# Designing a minibinder against an archaeal ERCC4 domain

This site on an archaeal ERCC4 domain-containing protein mixes greasy helical surface with charged side chains, many of them lysines. A binder has to cover the nonpolar part without leaving polar groups buried and unpaired.

Target sequence: MKTTILIQEKTFEATRKSMKDNQNKTIIFSSDDDELNRKVLEKEIIQILLLNQTNRKDYSKQRNSGFNQVMAKIVKKNKINLGINLDEIISSKPKQKAEILARIKQNIKLCNKNNLPIVFVGKIQKEIYDLKALGLVLGISTKISSTMKYLNL

Starting binder, 93 residues: TMKERLEALLKAVEKRGNGDDSVDEIFEIFEKNIDEADDFDQIELLLAVLVFMILNTSSSSKGKSSKKRRKRIRKYARQFNKLERAWDKEKKK

A model of the two together, with the target as the first chain:
Amino acid sequence: MKTTILIQEKTFEATRKSMKDNQNKTIIFSSDDDELNRKVLEKEIIQILLLNQTNRKDYSKQRNSGFNQVMAKIVKKNKINLGINLDEIISSKPKQKAEILARIKQNIKLCNKNNLPIVFVGKIQKEIYDLKALGLVLGISTKISSTMKYLNL
Amino acid sequence: TMKERLEALLKAVEKRGNGDDSVDEIFEIFEKNIDEADDFDQIELLLAVLVFMILNTSSSSKGKSSKKRRKRIRKYARQFNKLERAWDKEKKK
């Protein structure tokens, strides 16, 4: 099993350098910059795209979750897992948590539609039955739920 | 009112933070409110509380109380899914 690394660089050039230095590892990429996320998804090889939902400004009638059908097709073609950040869920206050969860649920609907695998990522250990209960309430399809994973960093 | 009870639940959750005490109090407030939710904001708040119960009242504990907690969470998860499906059906009308 390959070593897993979380890459969180803020520029594309720093991201490319870090990925080159770690190319034999399982790469989780995460950033708060949606343009960087899209560029990395299009131009680099990663295994997990970890999308953060904290501090987003939603549109008037739609959640802004940083993911869409175009990105879903790229993720499916390149066999990338969509990562869900457990740490931001755990640490948020209930109203903030509701907004984060609504954005996550929007992305889960895209994963269900496109049969995209899902990975929970976090620093706090969670037992699999709690994660399965979480997947149930978030609406993860039974097909995807059978293969979902947790990566404890 | 329902909104006032959910706001009280929000305040209780914020007071506890990410701690692991008073789980029964949170469950009782959730149980009293789940059948009365009648708008989208209330459903989203109930989801946030349920996810708090799943993730913040964890799992490090083994034994009888942990098994009871797991059973209650599965029960509430199924109740919530039923509520959300009913809500989605009503919205499509």

All structures are computed, and every effect comes from comparing modelled interfaces rather than from measurement. At the outset, the binder's third helix lies against target I89, I90, L101, L134 and V137, while its first and fourth helices add contacts at the edges. Each mutant is built on the current lead, initially the starting binder, and compared with it. Changes are always to the binder.

Mutant 1. N18→M alters a loop residue with no stable hold on the target. Predicted affinity falls. The methionine finds no partner either, and contacts shuffle elsewhere, with binder N56 losing its hydrogen bond to the target's I90 backbone. Any effect is presumably indirect.

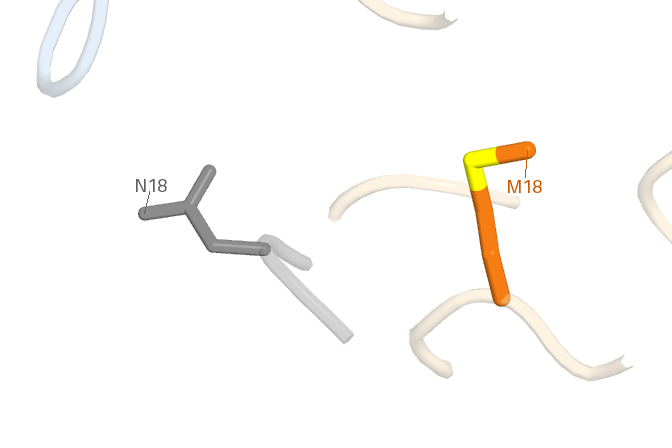
N18→M, with the old binder overlaid on the new pose and no target residue near enough to draw; close-ups show old side chains in gray, new ones in orange and target residues in blue. The close-ups each come from a single predicted structure, whose polar contacts are dashed; the text counts only contacts that most of the models share.

Mutant 2. R69→A and N81→H both lie in helix 4, where R69 forms a salt bridge with target D130 and N81 rests against target L136. The pair underperforms in silico. A69 has no lasting contact, and H81 only grazes target L136 and G139. Losing the salt bridge may matter, but the two changes cannot be separated.

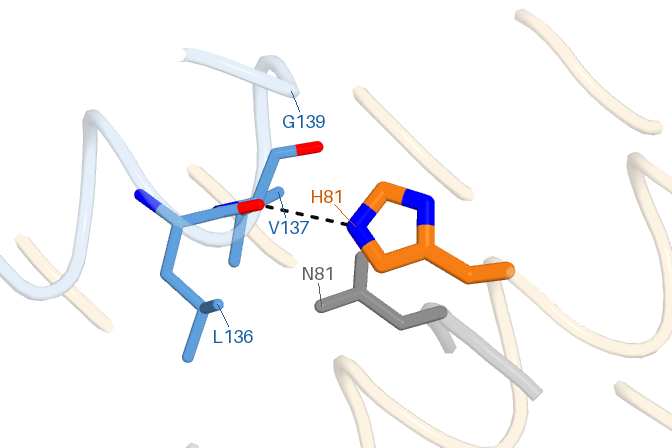
N81→H beside target L136, V137 and G139.

Mutant 3. L50→H replaces a helix 3 leucine that packs against target V137. This is expected to hurt badly. The complex can no longer be modelled with confidence, perhaps because a polar ring suits this nonpolar contact poorly.

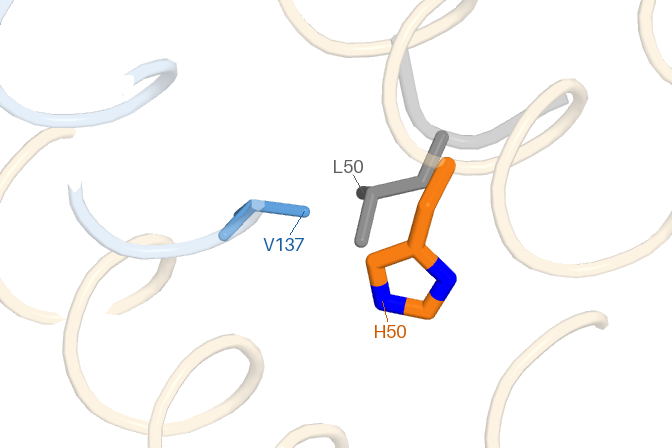
L50→H beside target V137.

Mutant 4. N56→F swaps out the helix 3 amide that hydrogen-bonds to the backbone of target I90. Predicted affinity falls sharply. F56 makes no consistent contact, and neighbouring binder L55 loses target I89. A phenyl ring cannot replace the hydrogen bond, which probably helps secure this end of the helix.

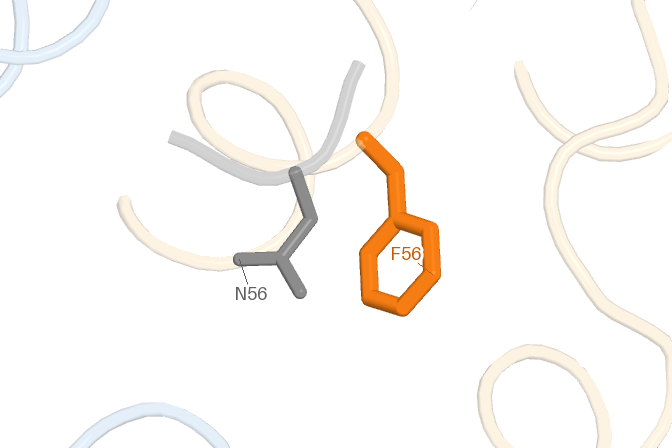
N56→F, with the old binder overlaid on the new pose and no target residue within drawing range.

Mutant 5. L47→A shortens a helix 3 side chain that touches target L101 and V137. Predicted affinity rises, and this mutant becomes the current lead. The binder shifts: A47 meets target K97 and A98, V51 reaches target I89, and E44 trades its salt bridge with target R63 for packing against P94 and K95. Helix 1 lets go of target K93 and P94. The smaller side chain seems to let helix 3 settle into a better position.

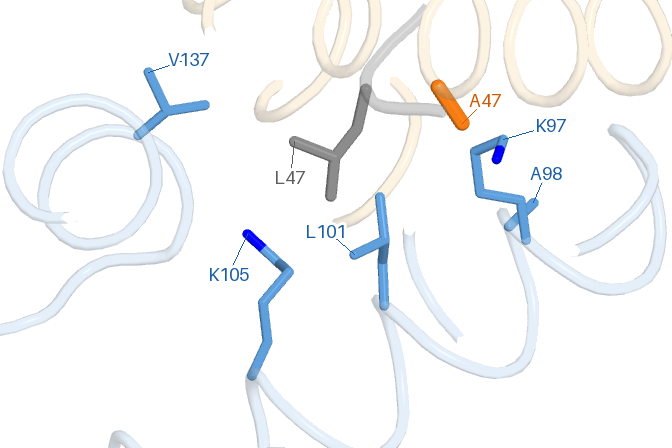
L47→A among target K97, A98, L101, K105 and V137.

Mutant 6. K62→S changes a loop residue with no regular target contact, and W87→Y changes a helix 4 residue lying against target R63 and E99. Predicted affinity holds level, so the current lead stays. S62 remains unengaged, while Y87 keeps only R63, suggesting that the E99 contact is dispensable.

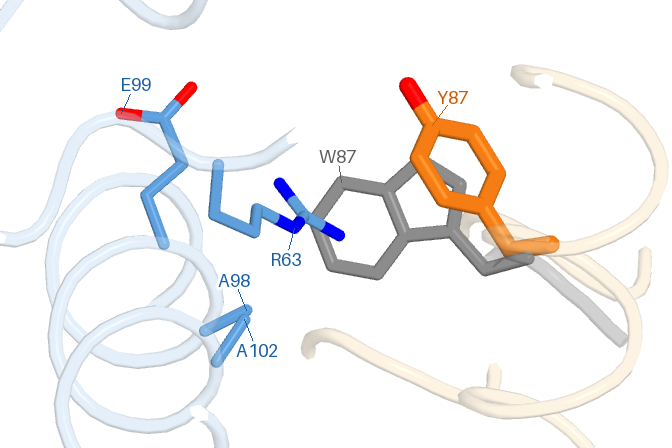
W87→Y near target R63, A98, E99 and A102.

Mutant 7. N81→D puts a charge on a helix 4 residue that, in the current lead, hydrogen-bonds to target K105 and the backbone of target V137. The change is expected to hurt. D81 forms a salt bridge with K105 but loses the backbone bond. Aspartate cannot donate to a carbonyl as asparagine can, and the new charge pair apparently does not compensate.

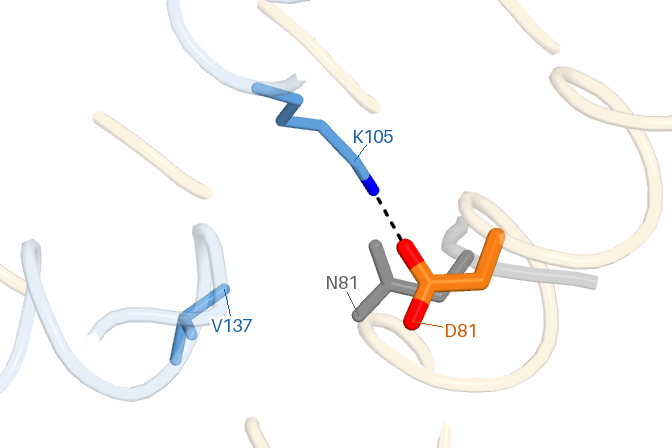
N81→D beside target K105 and V137.

Mutant 8. K11→E reverses a charge in helix 1 that has no settled target partner, while W87→A removes the ring lying against target R63 and E99. Together they outperform the current lead in silico, and both are carried forward. Neither new residue contacts the target steadily, but binder K91 gains a hydrogen bond to the backbone of target S60, and A47 loses target K97. Less bulk may let helix 4 approach that loop, or the added negative charge may suit the lysine-rich site. Neither change is tested alone.

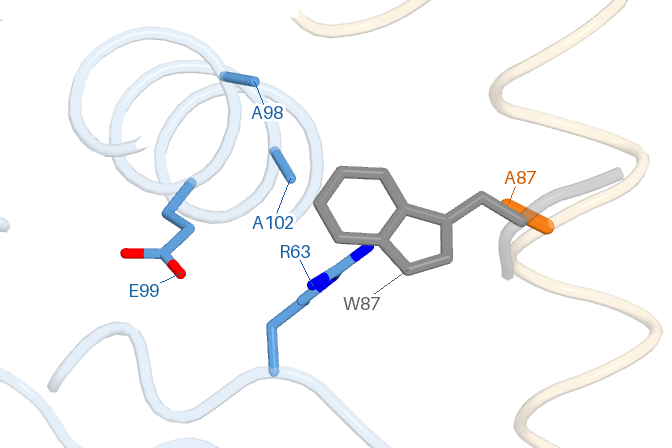
W87→A near target R63, A98, E99 and A102.

Mutant 9. F52→S removes a helix 3 ring that touched target K97 at the start but has no steady contact in the current lead. Predicted affinity falls. S52 just brushes K97, and the binder slips toward its starting arrangement: L10 regains target P94, E44 returns to target R63, and A47 leaves target A98. The phenylalanine may support the pose through packing within the binder.

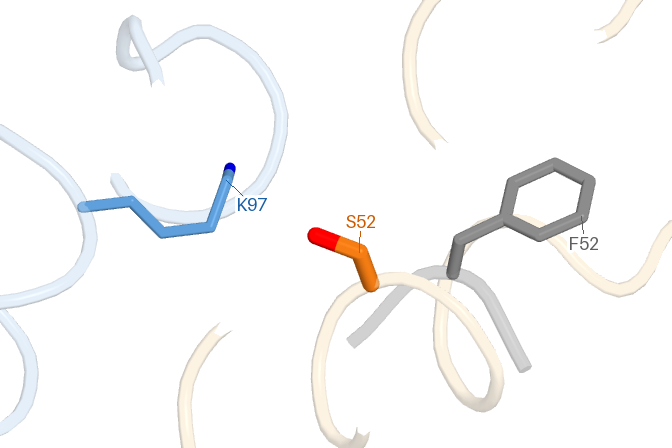
F52→S beside target K97.

Mutant 10. F80→L trims a helix 4 side chain that sits against target L101. The mutant underperforms in silico. L80 loses that contact, and the binder slips much as in mutant 9. Leucine is hydrophobic too, so reach or shape is probably what it lacks.

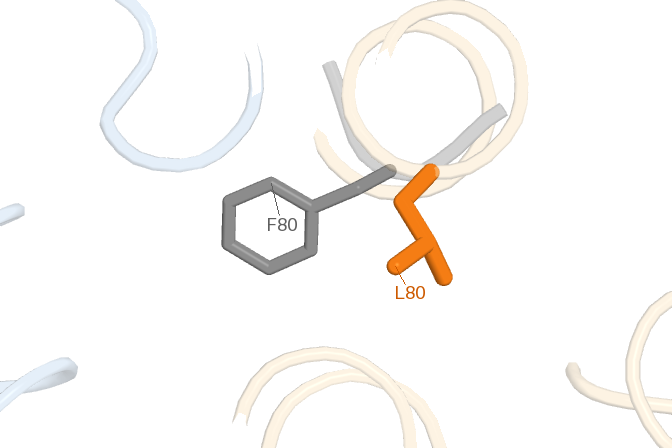
F80→L, with the old binder overlaid on the new pose and no target residue close enough to show.

Mutant 11. V51→A takes two methyl groups from a helix 3 residue packed against target I89 and K97. Predicted affinity falls steeply. A51 touches target L101 instead, and the pose slides back in the same way. The branched valine likely fills space that alanine leaves empty.

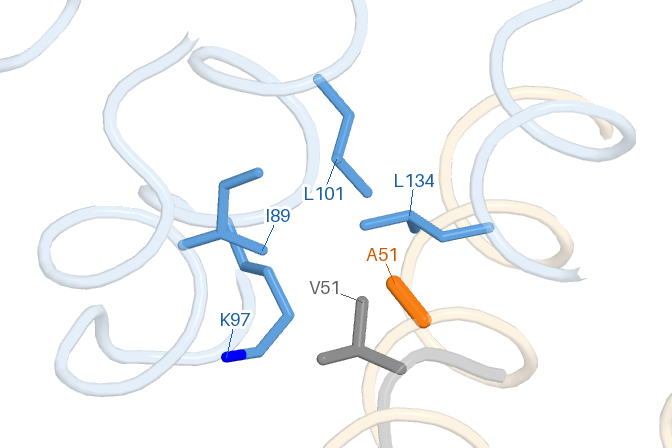
V51→A among target I89, K97, L101 and L134.

Mutant 12. N81→F replaces the amide bonded to target K105 and the V137 backbone with an aromatic ring. It underperforms by a wide margin in silico. F81 lies against target L136 and G139, both hydrogen bonds disappear, and the pose slips again. Taken with mutant 7, this suggests that the position needs a compact group that both donates and accepts hydrogen bonds.

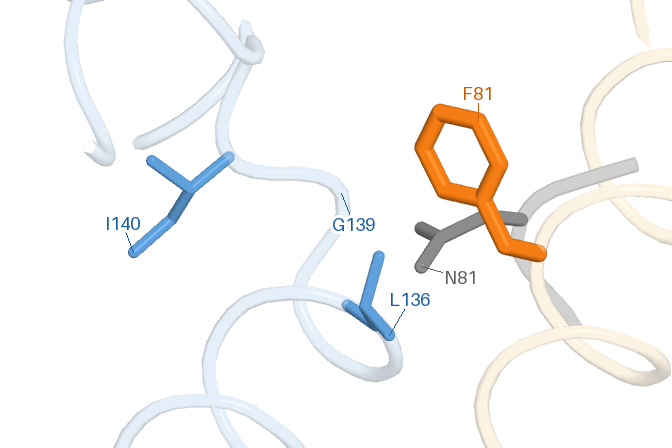
N81→F near target L136, G139 and I140, with the old binder overlaid on the new pose.

Mutant 13. A47→W puts the largest side chain where alanine meets target A98. The change is expected to hurt severely, and the model finds no reliable placement for the binder. Since alanine also outperforms leucine here in silico, crowding is the likely cause.

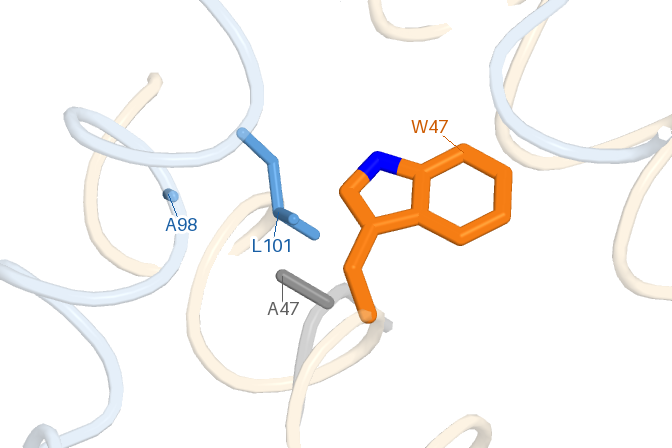
A47→W near target A98 and L101, with the mutant overlaid on the earlier design's pose.

Mutant 14. D88→S removes the helix 4 carboxylate that pairs with target R63. Predicted affinity falls. S88 still hydrogen-bonds to R63, and binder E84 and E11 pick up salt bridges with target R63 and K93 respectively, but binder K91 loses the target's S60 backbone. The original charge pair may hold this end of the helix against the loop.

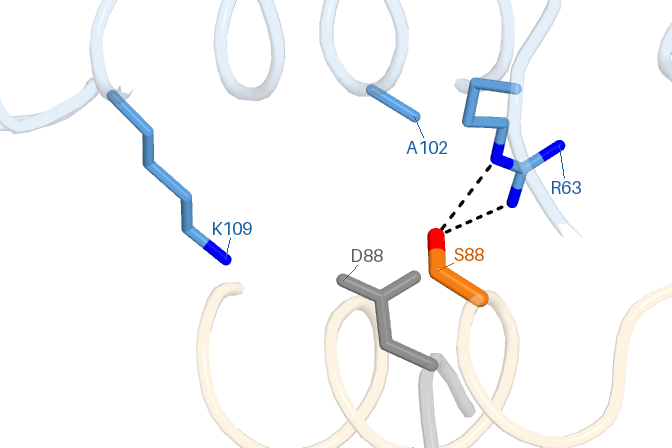
D88→S near target R63, A102 and K109.

Mutant 15. K93→Q neutralizes the binder's last side chain, which only skims target K61. Predicted affinity is essentially unchanged, and the current lead stays. Q93 makes the same glancing contact, so charge at this tip appears to matter little.

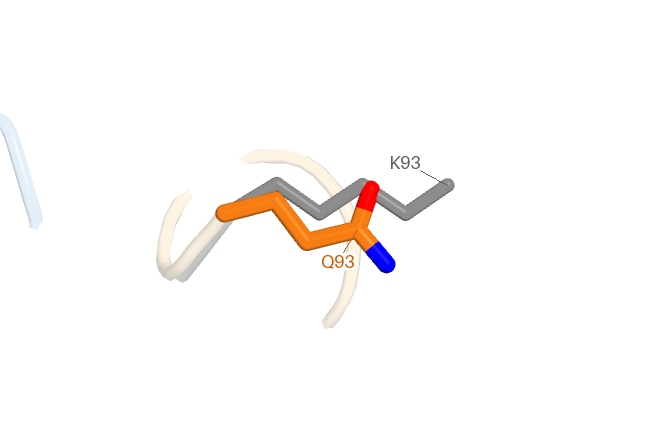
K93→Q, with no target residue near enough to draw.

The best design overall is mutant 8, carrying K11→E, L47→A and W87→A. It far outperforms the starting binder in silico, and its interface is modelled with confidence.

Final binder: TMKERLEALLEAVEKRGNGDDSVDEIFEIFEKNIDEADDFDQIELLAAVLVFMILNTSSSSKGKSSKKRRKRIRKYARQFNKLERAADKEKKK

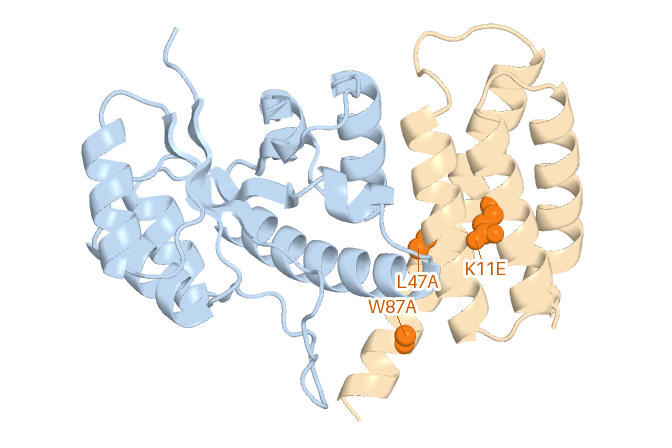
The final complex, with the target in pale blue, the binder in pale orange and side chains that differ from the start as orange spheres.

The predictions favor a closely fitted, nonpolar face on binder helix 3: a small residue at 47 against target A98, valine at 51 against target I89 and K97, and leucine retained at 50. Binder I54 and L55, never varied, cover target I90, A133, L134 and V137. Binder F52 seems worth keeping even without a direct contact, and helix 4 does better with phenylalanine than leucine at 80, reaching target L101.

Around that core, the models favor specific polar partners. Binder N56 hydrogen-bonds to target K126 in the final pose, N81 bridges target K105 and the V137 backbone, D88 pairs with target R63, and K91 holds the target backbone at Y59 and S60. Binder position 87 needs no aromatic ring, at least alongside E11. The predictions argue against bulk at 47, histidine at 50, shrinking 51, 52 or 80, phenylalanine in place of the amides at 56 and 81, aspartate at 81, and losing the charge at 88.